Varying a minibinder against a HIT domain-containing protein

An arginine on a loop of the target, a HIT domain-containing protein, stands out at this site: an aspartate of the binder pairs with its charge, while an isoleucine and a tyrosine lie against it. The binder has 85 residues and uses mostly its second helix to meet the target. Every structure and binding outcome here is computed, not measured.

Target sequence: MDYQGNDFYCEQVLSGKVKPRMVKEDKACLAFYHTKPFWPVHIVVIPKLHVPSLTQLGSYSASDLQHLICFVAEVAAMVENQYGAARVLTNLGQYQDSKHLHFHINFGSPDEV

Starting binder: GPPGETPEQRKARIAFEKRADALLAQIEPLEKQLQAALAIFKKKGDSASRKRAVKLDRKINALYYEYVMALMEANSKGIDVKKYN

Here is the predicted structure of the unmutated complex.
């Protein structure tokens, strides 16, 4: 019953202790496949700086946010090109499992996972 | 092996490295098959190639999960995992 999933795994990835199934990385942002996917293709994009959520940006500047959104768009374009479609979403408040901003880029039906 | 490694520590390190290497060896051909299925889907737009690509991606992801879990377990036991990162 203990959660051994995404939050602990994300800490290991952000700390540099392990390298996940990578999609894209730059100085400020990281994209990798979700370890417990909800959709059959499920990639997460996270800023390396701790940002709680899209509605709680803290010290994140307009320029930082623009860079993140462009990074998300590039990853989403990859999924769209590969599979013909993609969804992009981010959870807020009680829908968040972790208070670190995640974008979920995904394709397919949850029934197929 | 690392300086000061006990026989028990060596046994654990070798077992981890064998498992990690085997998982990576399984992933590599599946990634090639995935790219082939995606290329066919891009060309034909057919349901069979898309379903194959989805199935391959799921299998790769499951193996990657096992690989990462093995790395985290080894790291918690003090095994140096840096050559796998």
């Amino acid at each position: 019953m203990d959660y051994q999933g995404n939050d602990f795994y994300c800490e290991q990835v952000l700390s540099g202790k392990v390298k996940p199934r990578m999609v894209k990385e730059d100085k400020a942002c990281l994209a990798f496949y979700h370890t417990k996917p909800f959709w059959p293709v499920h990639i997460v994009v996270i800023p390396k700086l701790h940002v709680p959520s899209l509605t709680q940006l803290g010290s994140y500047s307009a320029s930082d946010l623009q860079h993140l959104i462009c990074f998300v768009a590039e990853v989403a374009a990859m999924v769209e090109n590969q599979y013909g479609a993609a969804r992009v979403l981010t959870n807020l408040g009680q829908y968040q499992d972790s208070k670190h901003l995640h974008f979920h880029i995904n394709f397919g039906s949850p029934d197929e996972v | 092996g690392p300086p000061g490694e006990t026989p028990e520590q060596r046994k654990a390190r070798i077992a981890f490295e064998k498992r990690a290497d085997a998982l990576l060896a399984q992933i590599e051909p599946l990634e090639k098959q995935l790219q082939a299925a995606l290329a066919i889907f891009k060309k034909k737009g057919d349901s069979a190639s898309r379903k194959r690509a989805v199935k391959l991606d799921r299998k790769i992801n499951a193996l990657y999960y096992e690989y990462v879990m093995a790395l985290m377990e080894a790291n918690s036991k003090g095994i140096d995992v840096k050559k796998y990162n």

Each round makes one mutation in the working design, the best binder so far, and compares the two. Only an improvement is carried forward.

Round 1 makes N61T in helix 2, where the binder's asparagine hydrogen-bonds to the backbone of target H34. The binder with N61T should bind much less avidly than the working design. It can no longer be placed reliably on the target. Threonine is polar too, but shorter and branched, so it probably cannot reach the same backbone partner.

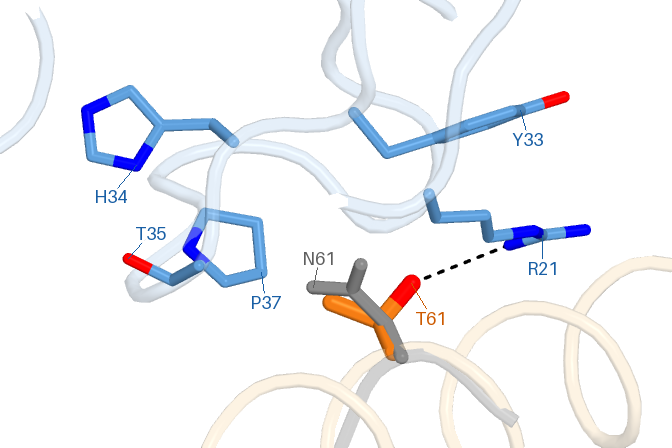
N61T, with the old side chain in gray, the new one in orange, and target residues including Y33, H34 and T35 in blue. Here and below, any dashes link polar atoms that lie close in one sampled model; the text follows the consensus of the predictions, so the two can differ.

Round 2 tries D57F in helix 2, replacing the aspartate that forms a salt bridge with target R21. Predicted binding drops sharply, and the arrangement of the complex becomes uncertain. Phenylalanine offers the arginine no hydrogen bond, and its ring may be too large for the space.

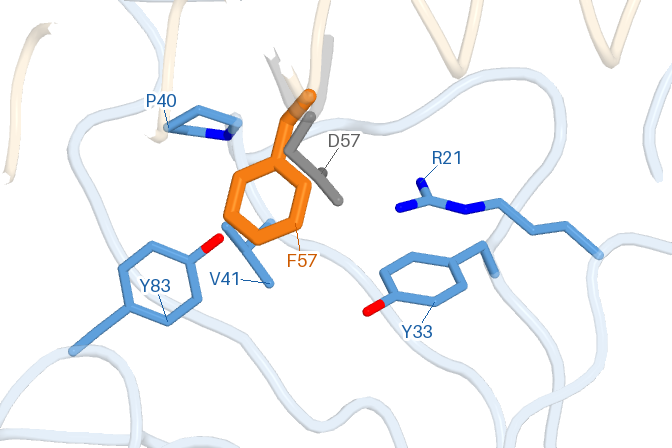
D57F laid onto the earlier design's pose, near target R21, Y33 and P40.

Round 3 turns to helix 1 with L38P, at a leucine resting against target Q82 and Y83. This variant is likely to bind about as well as the working design. Proline keeps only the Q82 contact, while binder N61 gains a hydrogen bond to target R21. Although proline usually strains a helix, the model tolerates it here, suggesting that leucine's contact with Y83 is dispensable.

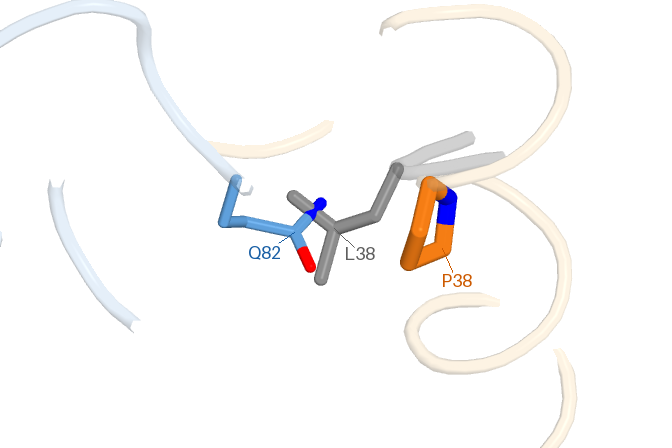
L38P beside target Q82, with the old binder laid onto the new pose.

Round 4 changes the same leucine, still against target Q82 and Y83, with L38K. This binder should hold the target far less avidly than the working design. No dependable complex emerges. One possible reason is that lysine brings a charge into a spot partly shielded from water.

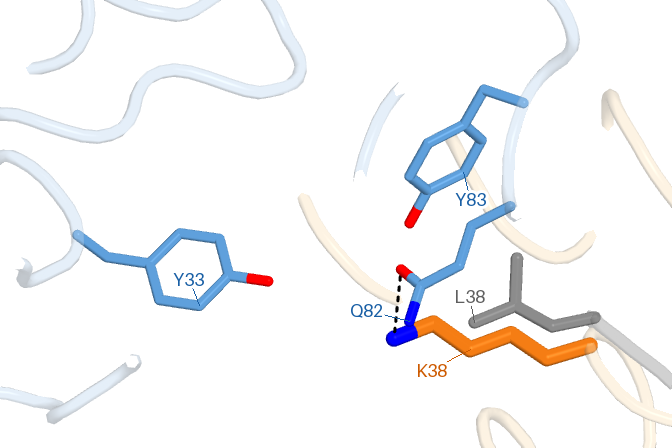
L38K with target Y33, Q82 and Y83.

Round 5 tries N61Y, again replacing the asparagine bonded to the backbone of target H34. Binding falls steeply in the model, which settles on no clear placement. Since both a small hydroxyl side chain and a large one fare poorly, the position appears to depend on the length and geometry of asparagine's amide.

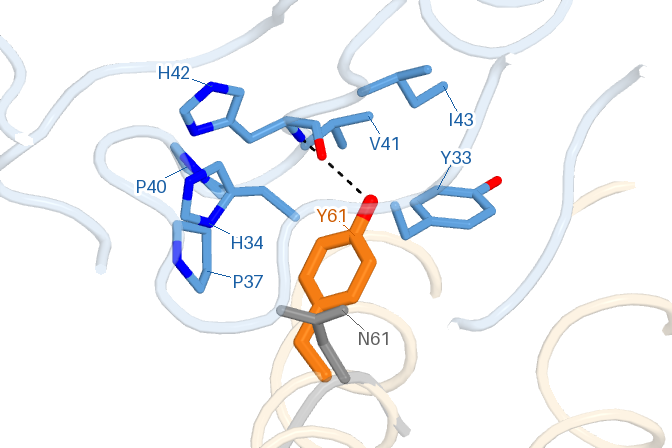
N61Y among target Y33, H34, P37 and P40.

Round 6 makes D57R, reversing the charge of the binder's salt-bridge partner for target R21. The variant is likely to bind much less avidly than the working design. Its contacts cannot be read with confidence, but a long, positive side chain could both crowd the site and repel R21.

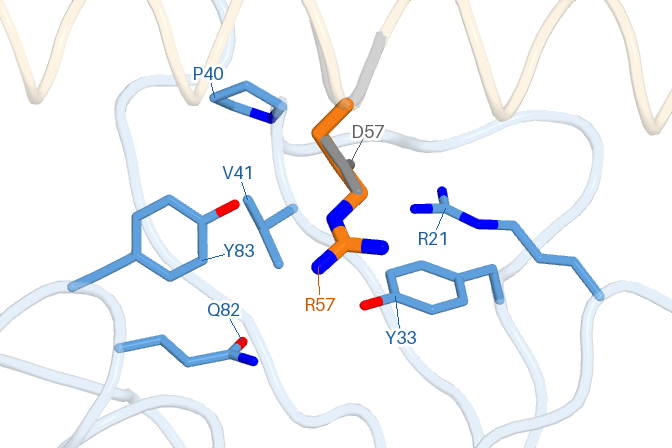
D57R laid onto the earlier design's pose, near target R21, Y33 and Y83.

Round 7 introduces R50M in helix 2, where the binder's arginine lies against target F107. The binder with R50M should bind about as avidly as the working design, so arginine stays. Methionine touches F107 as well, which suggests that a flexible, uncharged chain can supply this contact.

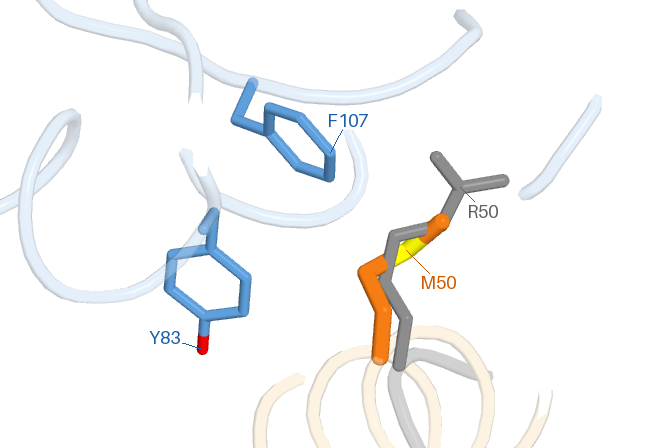
R50M with target Y83 and F107.

Round 8 tries R50E at that same arginine beside target F107. Modelled binding drops, and the binder's position becomes unclear. Methionine was tolerated, so losing the positive charge is an unlikely explanation. More plausibly, a carboxylate is a poor neighbor for the aromatic ring.

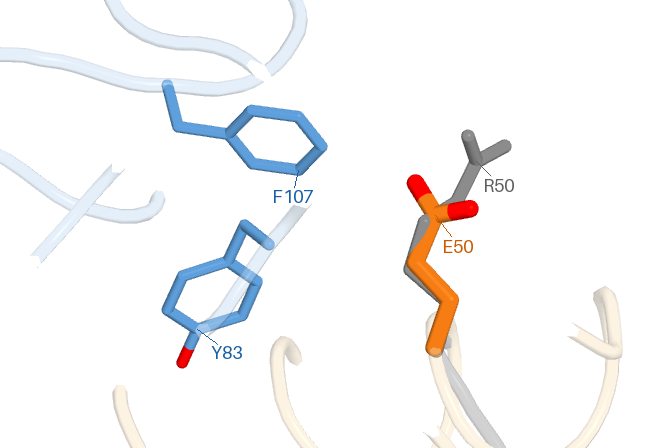
R50E with target Y83 and F107.

Round 9 makes Y64D in helix 2, at the tyrosine that leans on target R21. The variant is likely to bind far less avidly than the working design, and it yields no trustworthy pose. Aspartate might seem a natural partner for arginine, but it probably cannot replace the broad surface of the ring.

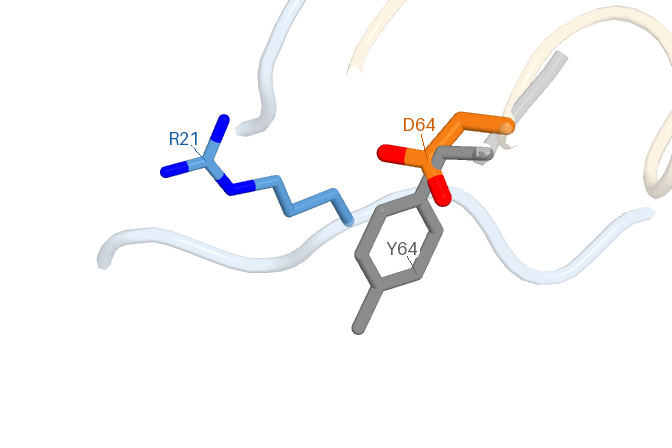
Y64D beside target R21.

Round 10 puts tryptophan in place of the aspartate paired with target R21. The binder with D57W should bind much less avidly than the working design. The prediction leaves its docking unresolved. Together with phenylalanine and arginine, tryptophan points to a limit on size at this position.

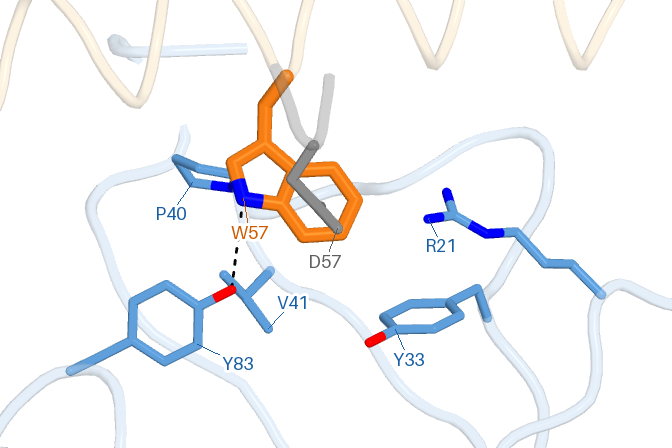
D57W among target R21, Y33, P40 and Y83.

Round 11 tries D57N, exchanging the carboxylate that pairs with target R21 for an amide. Predicted binding rises sharply, and this variant becomes the working design. N57 hydrogen-bonds to R21 and also to the backbone of target P40. Asparagine is nearly the size of aspartate but can donate a hydrogen bond as well as accept one. That probably lets it satisfy a backbone carbonyl that aspartate could not.

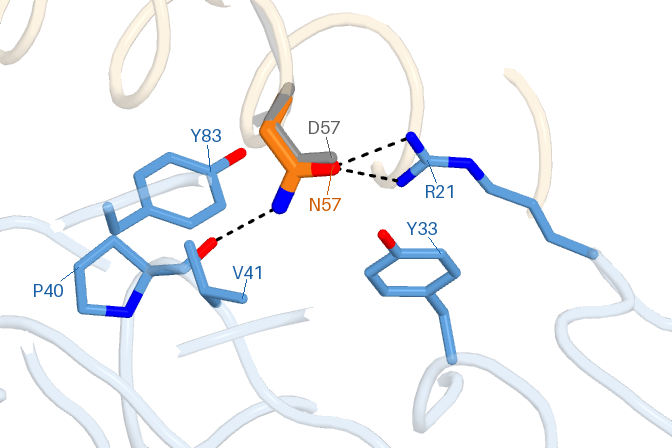
D57N among target R21, Y33, P40 and Y83.

Round 12 makes N57M, replacing the amide now bonded to target R21 and P40. The variant is likely to bind much less avidly than the working design, so N57 stays. Methionine loses both bonds and rests on target Y33. Other contacts shift too: binder R50 leaves target Y83 and binder I60 leaves R21, while binder N61 picks up target P37 and P40, and binder V68 reaches target T35. These additions apparently cannot make up for a short, polar anchor.

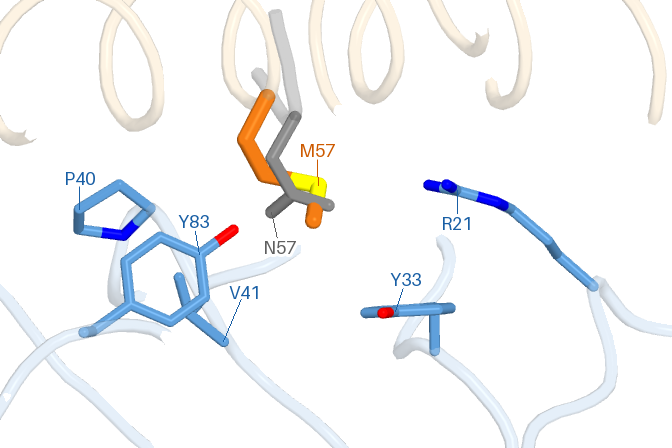
N57M among target R21, Y33, P40 and Y83.

Round 13 introduces R50Y. In the present working design, R50 lies against target Y83 and F107 and hydrogen-bonds to the Y83 backbone. The binder with R50Y should bind less avidly, and the mutation is set aside. Tyrosine keeps F107 and bonds to target E112, and binder K42 gains a hydrogen bond to target N81. However, position 50 loses Y83, and binder V54 loses both Y83 and F107. The rigid ring may keep the helix from settling onto this aromatic patch.

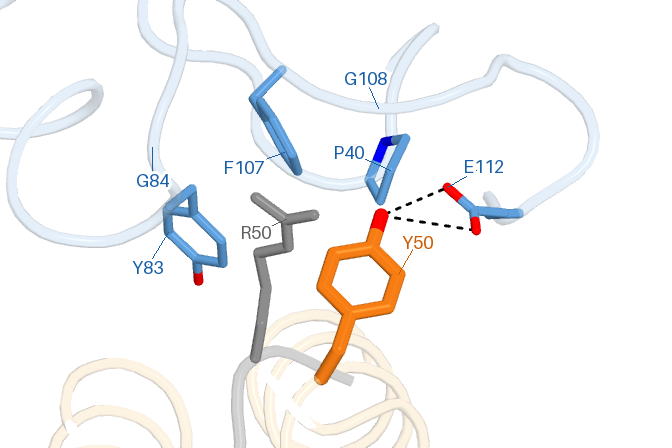
R50Y with target Y83, F107 and E112.

Round 14 tries K42N in helix 1, at a lysine that only grazes target N81. Binding holds roughly steady in the model, and the working design keeps lysine. Asparagine makes similarly faint contact with N81, so this position seems too peripheral for the exchange to matter.

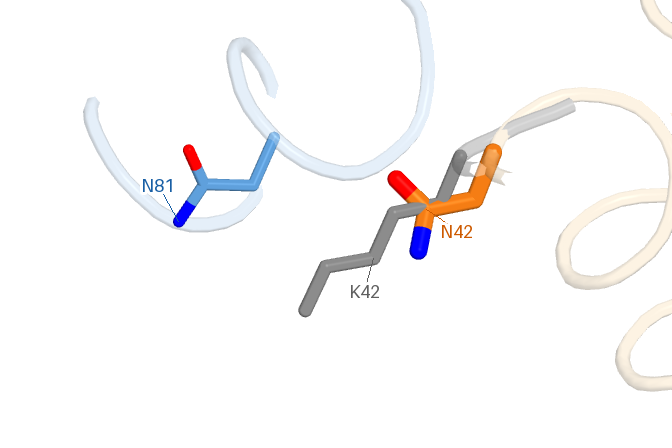
K42N beside target N81.

Round 15 makes L38I at the leucine touching target Q82 and Y83. The variant is likely to bind about as well as the working design, which keeps leucine. Isoleucine contacts only Q82, and binder K42 now rests against target N81. With proline and isoleucine tolerated and lysine disfavored, nonpolar character seems to count for more here than exact shape.

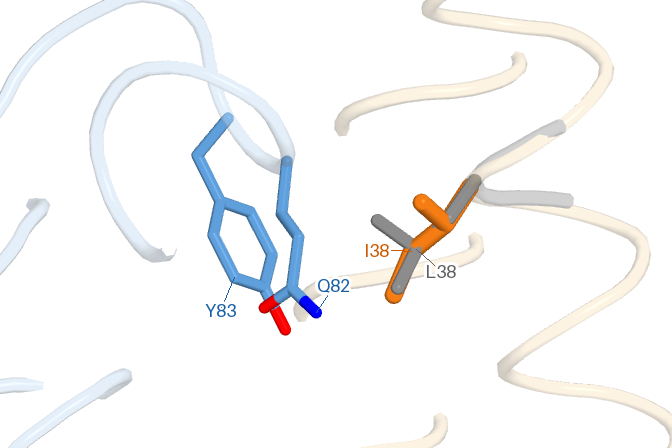
L38I with target Q82 and Y83.

Round 16 introduces L71Q in helix 2, at a leucine with no consistent target contact. The binder with L71Q should bind more avidly than the working design, and the mutation is kept. Glutamine lies against target V18 and hydrogen-bonds to the backbone of target K19. Binder V68 also gains contact with target T35, and binder N75 bonds to the backbone of target K17. The amide probably helps secure this stretch of helix to the target loop, through a bond that leucine's side chain cannot form.

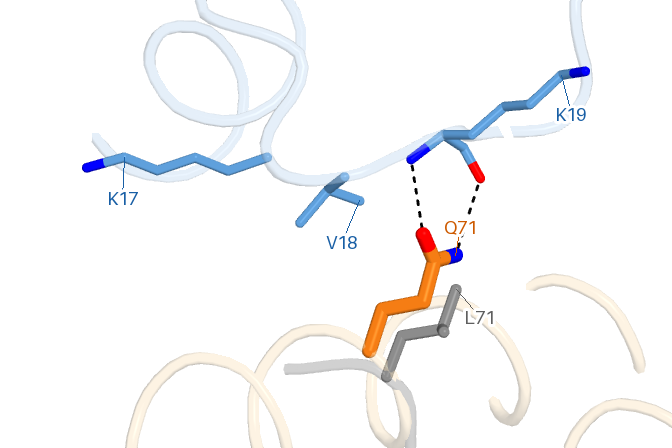
L71Q beside target K17, V18 and K19.

The best design overall carries D57N and L71Q. Its interface is modelled with confidence, and it is predicted to bind far more avidly than the starting binder.

Final binder: GPPGETPEQRKARIAFEKRADALLAQIEPLEKQLQAALAIFKKKGDSASRKRAVKLNRKINALYYEYVMAQMEANSKGIDVKKYN

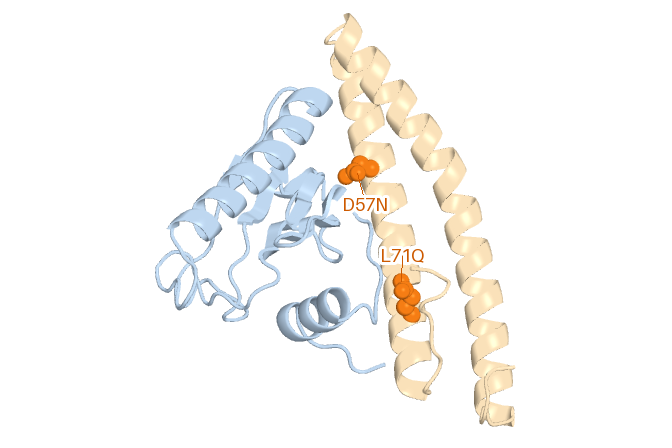
The whole final complex, with the target in pale blue, the binder in pale orange, and the side chains changed by D57N and L71Q as orange spheres.

The predictions favor a binder whose second helix presents amides to the backbone of the target's loops: asparagine at 57 for target P40 and the neighboring R21, asparagine at 61 for target H34, and glutamine at 71 for target K19. They also favor tyrosine over aspartate at 64, against target R21, and a long, flexible side chain at 50, against target F107. Arginine serves there, and methionine matched it in the starting binder. Position 38 accepts several nonpolar shapes, while 42 takes lysine or asparagine alike. Binder F41, V54, R58, I60, Y65, V68 and M72 also line the modelled interface, but they were not varied, so their preferences are unknown.

The changes to avoid, according to the predictions, are long or bulky side chains at 57, threonine or tyrosine at 61, aspartate at 64, glutamate or tyrosine at 50, and lysine at 38. Even beside the target's arginine, a neutral side chain with suitable size and hydrogen bonds is favored over an opposite charge.